User: The target is the FlgN protein from Planctomycetota.

Target sequence: MLAHEEQTLIEYTIQLKQQYESLSEIIETIEREPGRGVESINEQMKQIKQTEDLLRPLRQRYQDEHEQASGQIKVLTDETIDVVKSLMPKLAGLEKASVDSLRRLFPKIQGSVRAVQMQNAYRGNHHA

Starting binder sequence: NKKKKVKEVKEILKKAKKILKEIFGEDDIYGILLGLYIVLKKAGKDLDDDDKARIFYEVLFQN

Predicted structure:
């Protein structure tokens, strides 16, 4: 992997972390004022997706040349995951505020969970 | 066993993401985000918070 490609990977990883931090701030705003900021979430998550799409081939080449992430890339990735971890309690607050819309989805979501669990049990029984 | 549970939960989230996209459309990312959080909370209740955060991070924008 060329030195400038690794630098580009680092720069996009920094940008991605900042984008997740901004998402966390937007979600916090919605938690306080439900019904505002939904467009801002969609815009921010679209930007995150664009950054992830640019990162994907660079990450793949980095992983192909390294057994483990190391140095700055590992630190930045771990920090970004910590931002996502801090986001989860804020999403819990939004869940309480959005009960009606999400409650109607629960049977379908639970069905998907059961289907995967049944597939795993079926395969396990046949391996004995 | 922890690695097997993490893989199982990740697969559950990927399947749930497809269903959420069908329900909300790909443009309603807010609904998809909350739906994935709810699935992760239920399917990953036995995982620690670091594993749940890593799974969430990896699934949000994959495909």
């Amino acid at each position: 992997m060329l030195a400038h490609e690794e630098q580009t990977l680092i720069e996009y990883t920094i940008q991605l972390k900042q984008q997740y931090e901004s998402l966390s701030e937007i979600i916090e705003t919605i938690e306080r004022e439900p019904g505002r900021g939904v467009e801002s979430i969609n815009e921010q998550m679209k930007q995150i997706k664009q950054t992830e799409d640019l990162l994907r081939p660079l990450r793949q080449r980095y992983q192909d040349e390294h057994e483990q992430a190391s140095g700055q890339i590992k630190v930045l990735t771990d920090e970004t995951i910590d931002v996502v971890k801090s986001l989860m309690p804020k999403l819990a607050g939004l869940e309480k505020a959005s009960v009606d819309s999400l409650r109607r989805l629960f049977p379908k979501i639970q069905g998907s969970v059961r289907a995967v669990q049944m597939q795993n049990a079926y395969r396990g029984n046949h391996h004995a | 066993n922890k690695k097997k549970k993490v893989k199982e939960v990740k697969e559950i989230l990927k399947k749930a993401k497809k269903i959420l996209k069908e329900i909300f459309g790909e443009d309603d990312i807010y609904g998809i985000l909350l739906g994935l959080y709810i699935v992760l909370k239920k399917a990953g209740k036995d995982l620690d918070d670091d594993d749940k955060a890593r799974i969430f991070y990896e699934v949000l924008f994959q495909n």

Model: All structures and binding outcomes here are computational predictions, and none comes from an assay.

User: Would D to N at position 50, with Y to S at position 57, likely compromise the binder's hold on the target?

Model: Yes, the predicted hold weakens. The binder's Y57 rests against target Y20, T80, I81 and V84 and hydrogen-bonds to R59, whereas the small serine keeps only V84. Binder N50 avoids a like charge near target D82 but trades a salt bridge with K85 for a hydrogen bond. Either substitution could be responsible.

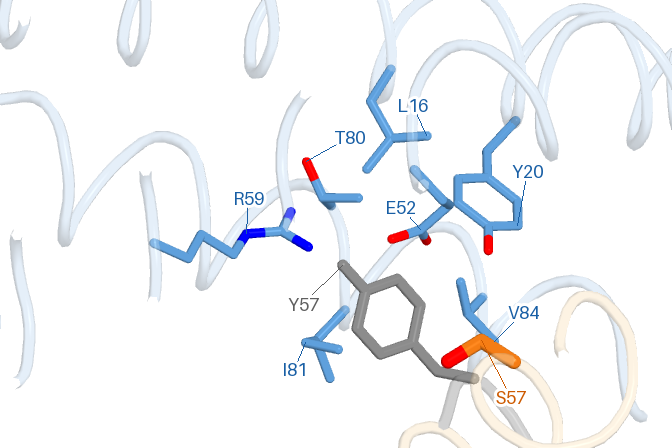
Y to S at position 57, with the old side chain gray, the new one orange, and target residues including Y20, R59 and V84 blue. Each close-up shows one of several predicted models, with close polar atoms joined by dashes; only those that persist from model to model count as bonds in the text.

User: Does Y to F at position 57 make the binder bind better?

Model: No, it is predicted to bind worse. The ring still meets target Y20 and V84 and picks up L87, but loses T80, I81 and the R59 hydrogen bond as the pose shifts. The tyrosine's hydroxyl may help seat the ring.

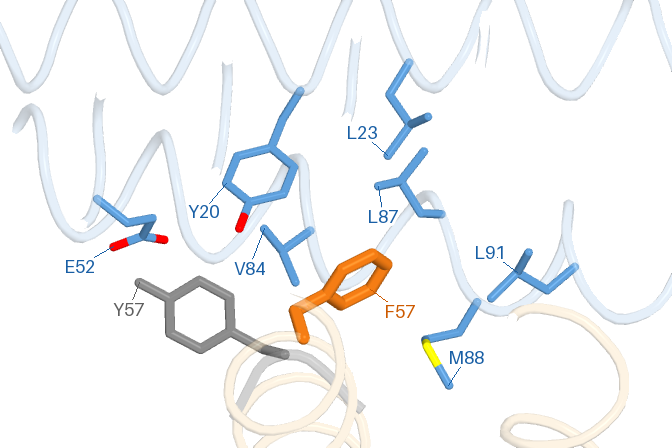
Y to F at position 57, with target Y20, V84 and L87.

User: Is binding lost with R to Y at position 54?

Model: Yes, predicted binding declines. R54, on the binder's third helix, forms a salt bridge with target D78 and leans on I81. The neutral tyrosine cannot replace that charge pair and only grazes I81, which probably accounts for the decline.

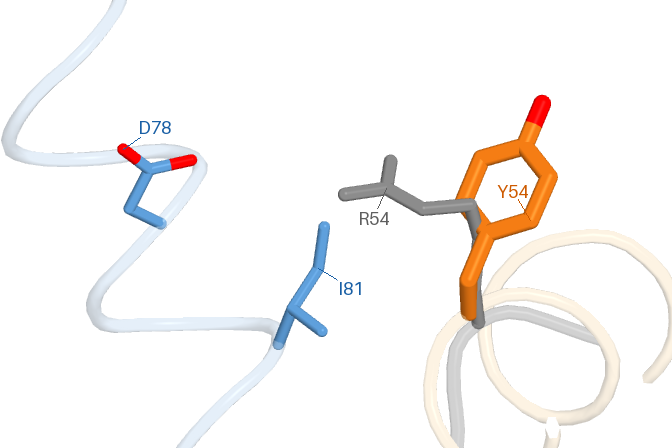
R to Y at position 54, beside target D78 and I81.

User: Would E to F at position 8 likely compromise the hold?

Model: Yes, the hold is expected to loosen. E8, on the binder's first helix, only skims target V116, Q117 and N120, while phenylalanine settles against N120. The contacts do not explain the loss.

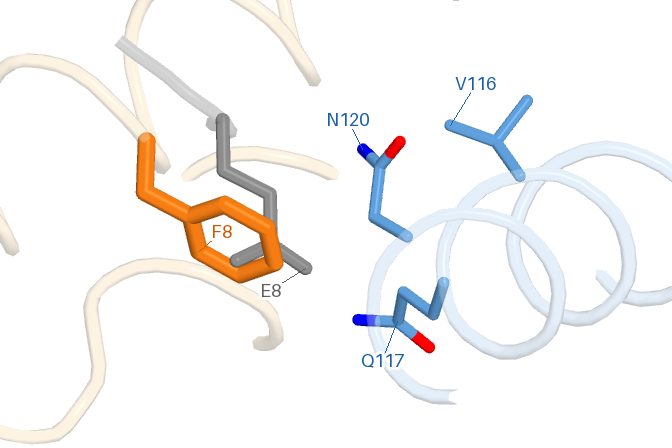
E to F at position 8, near target V116, Q117 and N120.

User: Does Y to Q at position 57, with F to Y at position 61, improve binding?

Model: No, this design binds worse in the predictions. Binder Y61 keeps the same target neighbors as the phenylalanine. Binder Q57 retains target Y20 and V84 and hydrogen-bonds to E52, but gives up T80, I81 and R59. Losing that ring is a plausible cause, though the two effects cannot be separated.

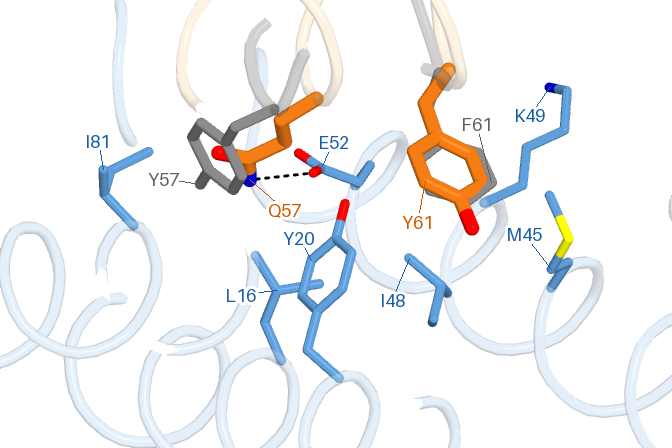
Y to Q at position 57 and F to Y at position 61, with target Y20, M45, E52 and I81.

User: Is binding lost with L to T at position 34?

Model: Yes, computed binding falls. L34, on the binder's second helix, lies against target L91 and L102. Threonine makes no lasting contact, suggesting that it is too short and polar for this hydrophobic patch.

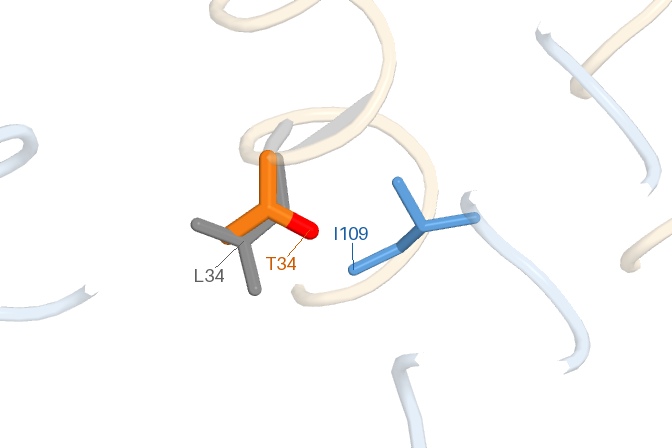
L to T at position 34, with the old binder overlaid on the new pose and target I109 shown.

User: Would I to Q at position 19 likely weaken the hold?

Model: Unlikely; the predicted hold stays about the same. I19, on the binder's first helix, only brushes target S112, so there may be little to lose. Glutamine contacts target R123 instead. The substitution is not kept, and the starting binder remains the parent sequence.

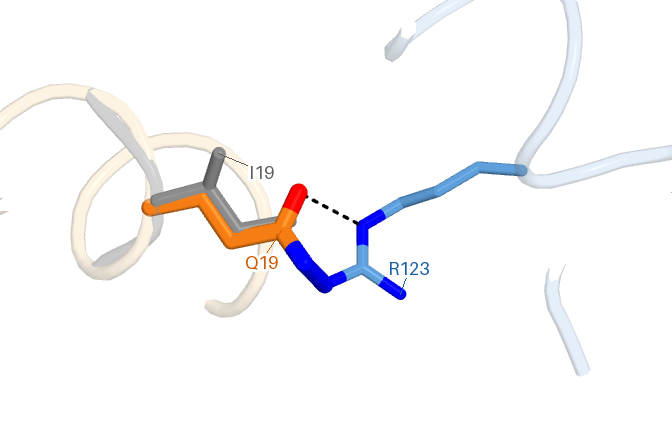
I to Q at position 19, with the old binder overlaid on the new pose and target R123 shown.

User: Quick question: does D to Y at position 49 improve binding?

Model: No, predicted binding is far worse. D49, on the binder's third helix, touches target K85, and tyrosine reaches both K85 and M88. Losing a negative charge near that lysine, or adding bulk, may be costly, but the contacts alone do not explain so large a drop.

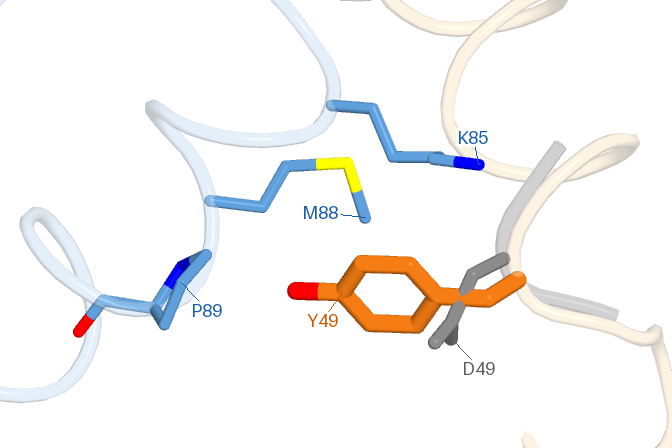
D to Y at position 49, with target K85, M88 and P89.

User: Is binding lost with F to Y at position 24?

Model: No, it is predicted to be preserved. Either ring on the binder's first helix sits against target L105, so the added hydroxyl seems to matter little. The parent sequence keeps F24.

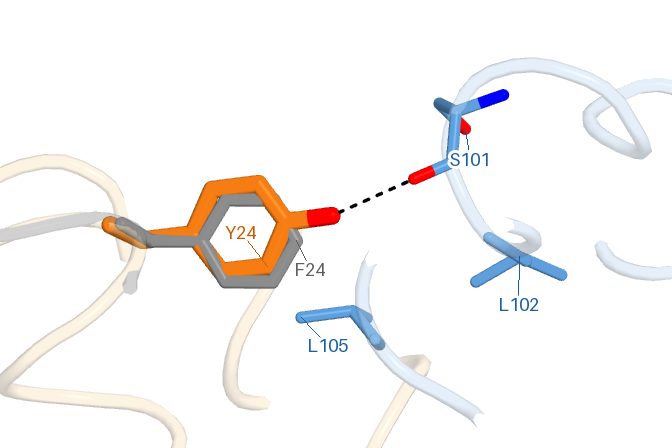
F to Y at position 24, near target S101, L102 and L105.

User: Would F to L at position 56 likely compromise the hold?

Model: Unlikely; the modelled hold tightens. Binder F56 contacts target V84 and L91, and leucine keeps only V84. Meanwhile binder A53 gains target V84 and binder L60 gains target M45, although binder F61 leaves target Y20. A smaller hydrophobic side chain may let the third helix settle more favorably. This design becomes the parent sequence.

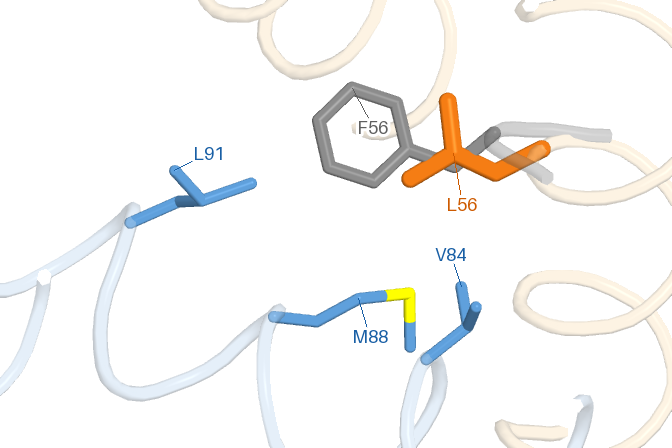
F to L at position 56, with target V84, M88 and L91.

User: On this parent sequence, does Y to F at position 57 make binding better?

Model: No, computed binding is far worse. The ring keeps most of its neighbors but loses target T77 and the hydrogen bond to R59. Binder R54 also loses its salt bridge with target D78, and binder F61 its backbone hydrogen bond to target R56. The hydroxyl again appears to help position this helix.

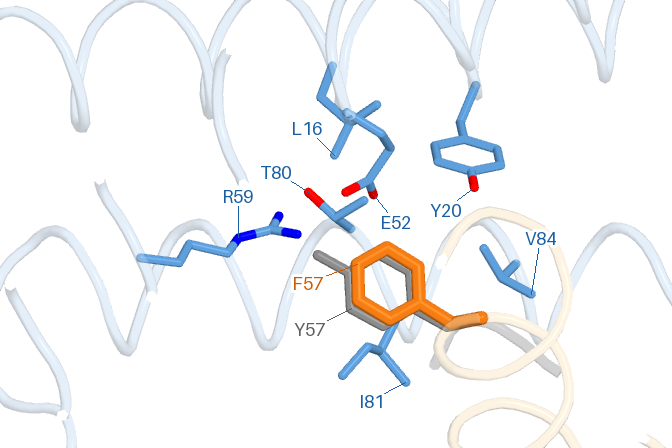
Y to F at position 57, among target L16, Y20, R59, I81 and V84.

User: Is binding lost with K to H at position 41 and L to D at position 56?

Model: Yes, predicted binding declines sharply. In the parent sequence, K41 forms a salt bridge with target E95 and L56 contacts target V84. The new design cannot be placed reliably on the target, so its contacts are unknown. Weakening the charge pair or putting a carboxylate against valine could each do harm.

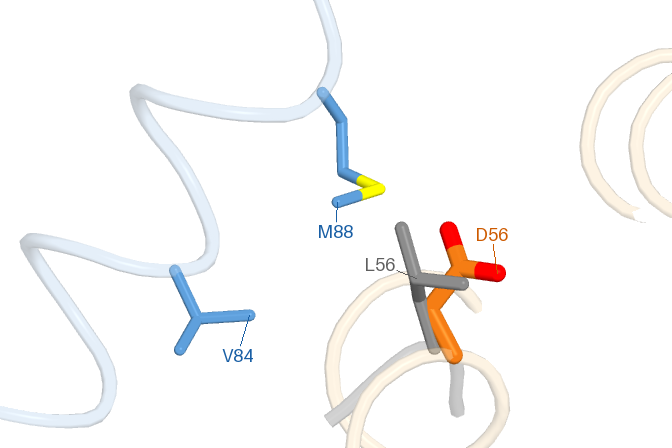
L to D at position 56, with target V84 and M88.

User: Would L to A at position 40, with F to A at position 61, likely compromise the hold?

Model: Yes, a weaker hold is predicted. Binder L40 has only a glancing contact with target M88, and alanine has no steady one. Binder A61 keeps the backbone hydrogen bond to target R56 but loses the ring's contacts with M45, I48, K49 and E52. That lost packing may be the larger cost, though neither substitution is isolated.

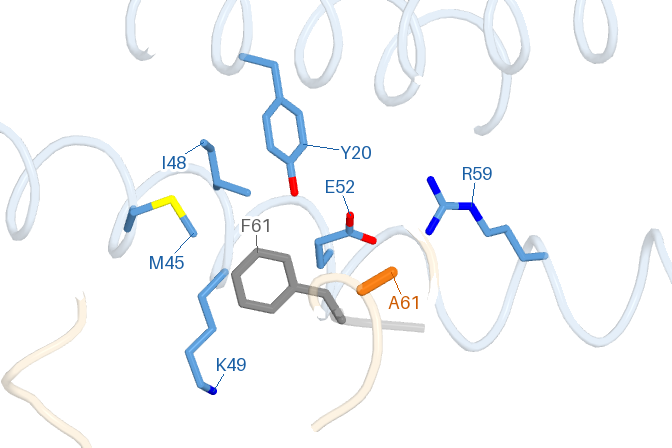
F to A at position 61, with target M45, I48, K49 and E52.

User: Does E to K at position 8, with I to N at position 29, make the binder bind better?

Model: Yes, predicted binding goes up. Binder position 8 has no stable target contact before or after. On the binder's second helix, N29 keeps isoleucine's backbone hydrogen bond to target N42 and its contact with M45, drops K46, and adds a hydrogen bond to the N42 backbone. That bond may help, but so may the charge reversal at position 8. Both substitutions enter the parent sequence.

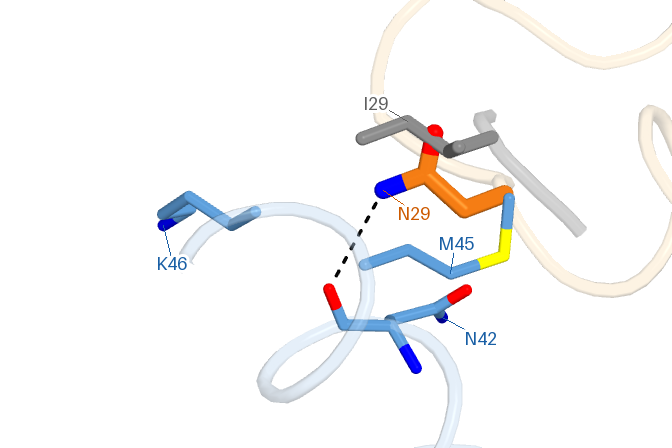
I to N at position 29, beside target N42, M45 and K46.

User: Is binding lost with F to R at position 61?

Model: No, the prediction is a gain. Arginine leaves target M45, I48 and K49, keeps E52 and the backbone hydrogen bond to R56, and lies against R59 despite their like charges. Hydrogen bonds appear from binder N29 to target K49 and from binder N63 to target R56. These may outweigh the losses, which include binder Y57's bond to target R59. R61 joins the parent sequence.

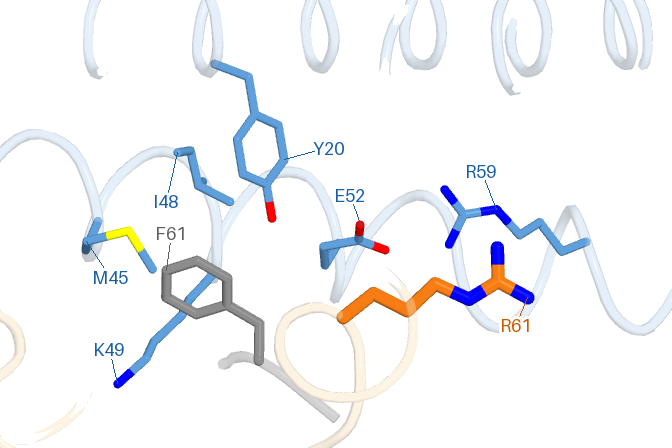
F to R at position 61, with target M45, K49, E52 and R59.

User: Would Q to E at position 62 likely loosen the hold?

Model: Unlikely; the computed hold is about the same. Either side chain in this binder loop scarcely reaches target R56. Binder R54 regains its salt bridge with target D78 and binder Y57 touches target T77, with no clear net benefit. The parent sequence keeps Q62.

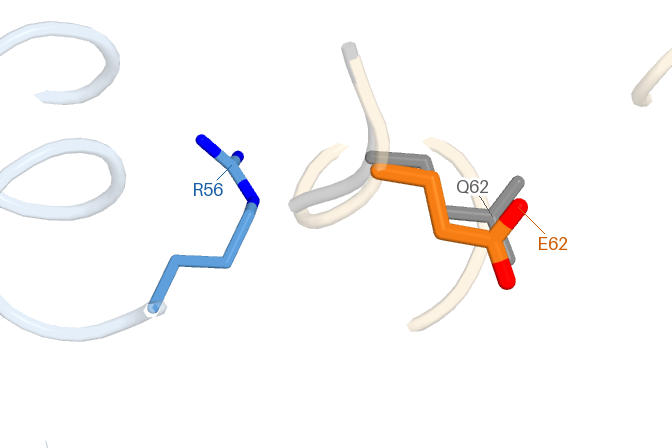
Q to E at position 62, near target R56.

User: Which design is best overall?

Model: It combines E to K at position 8, I to N at position 29, F to L at position 56 and F to R at position 61. Its predicted binding is far better than the starting binder's, and its interface is modelled with confidence.

Final sequence: NKKKKVKKVKEILKKAKKILKEIFGEDDNYGILLGLYIVLKKAGKDLDDDDKARILYEVLRQN

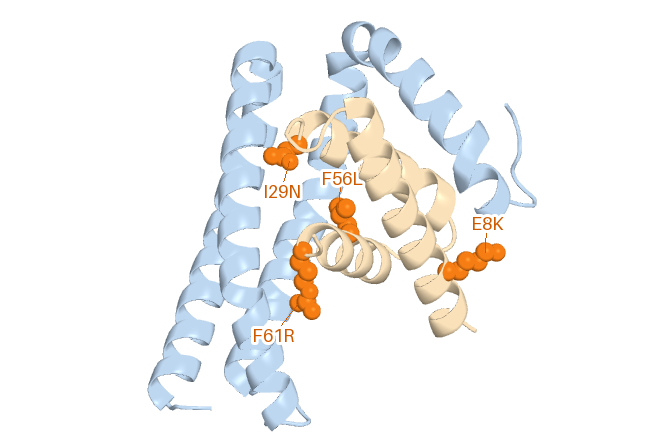
The whole final complex, with the target pale blue, the binder pale orange and side chains that differ from the start as orange spheres.

User: What does this target want from a binder?

Model: The predictions favor hydrophobic packing from the binder's second and third helices, supported by polar contacts. On the third, they favor tyrosine at 57 against target Y20, I81 and V84, leucine over phenylalanine at 56, aspartate at 49 beside target K85, arginine at 54 near target D78 and I81, and arginine at 61 by target E52.

On the second helix, they favor leucine at 34 against target L102. The best design also has aromatic Y30 and Y37 on hydrophobic target surfaces, K41 paired with target E95, and N29 hydrogen-bonded to target N42 and K49, though none of these is varied alone. Binder positions 19, 24 and 62 tolerate the substitutions tried.

The predictions disfavor replacing binder Y57, even with phenylalanine, putting tyrosine at 49 or 54 or phenylalanine at 8, and shortening L34 to threonine. Aspartate at 56 and alanine at 61 also look risky, though that evidence comes from paired substitutions.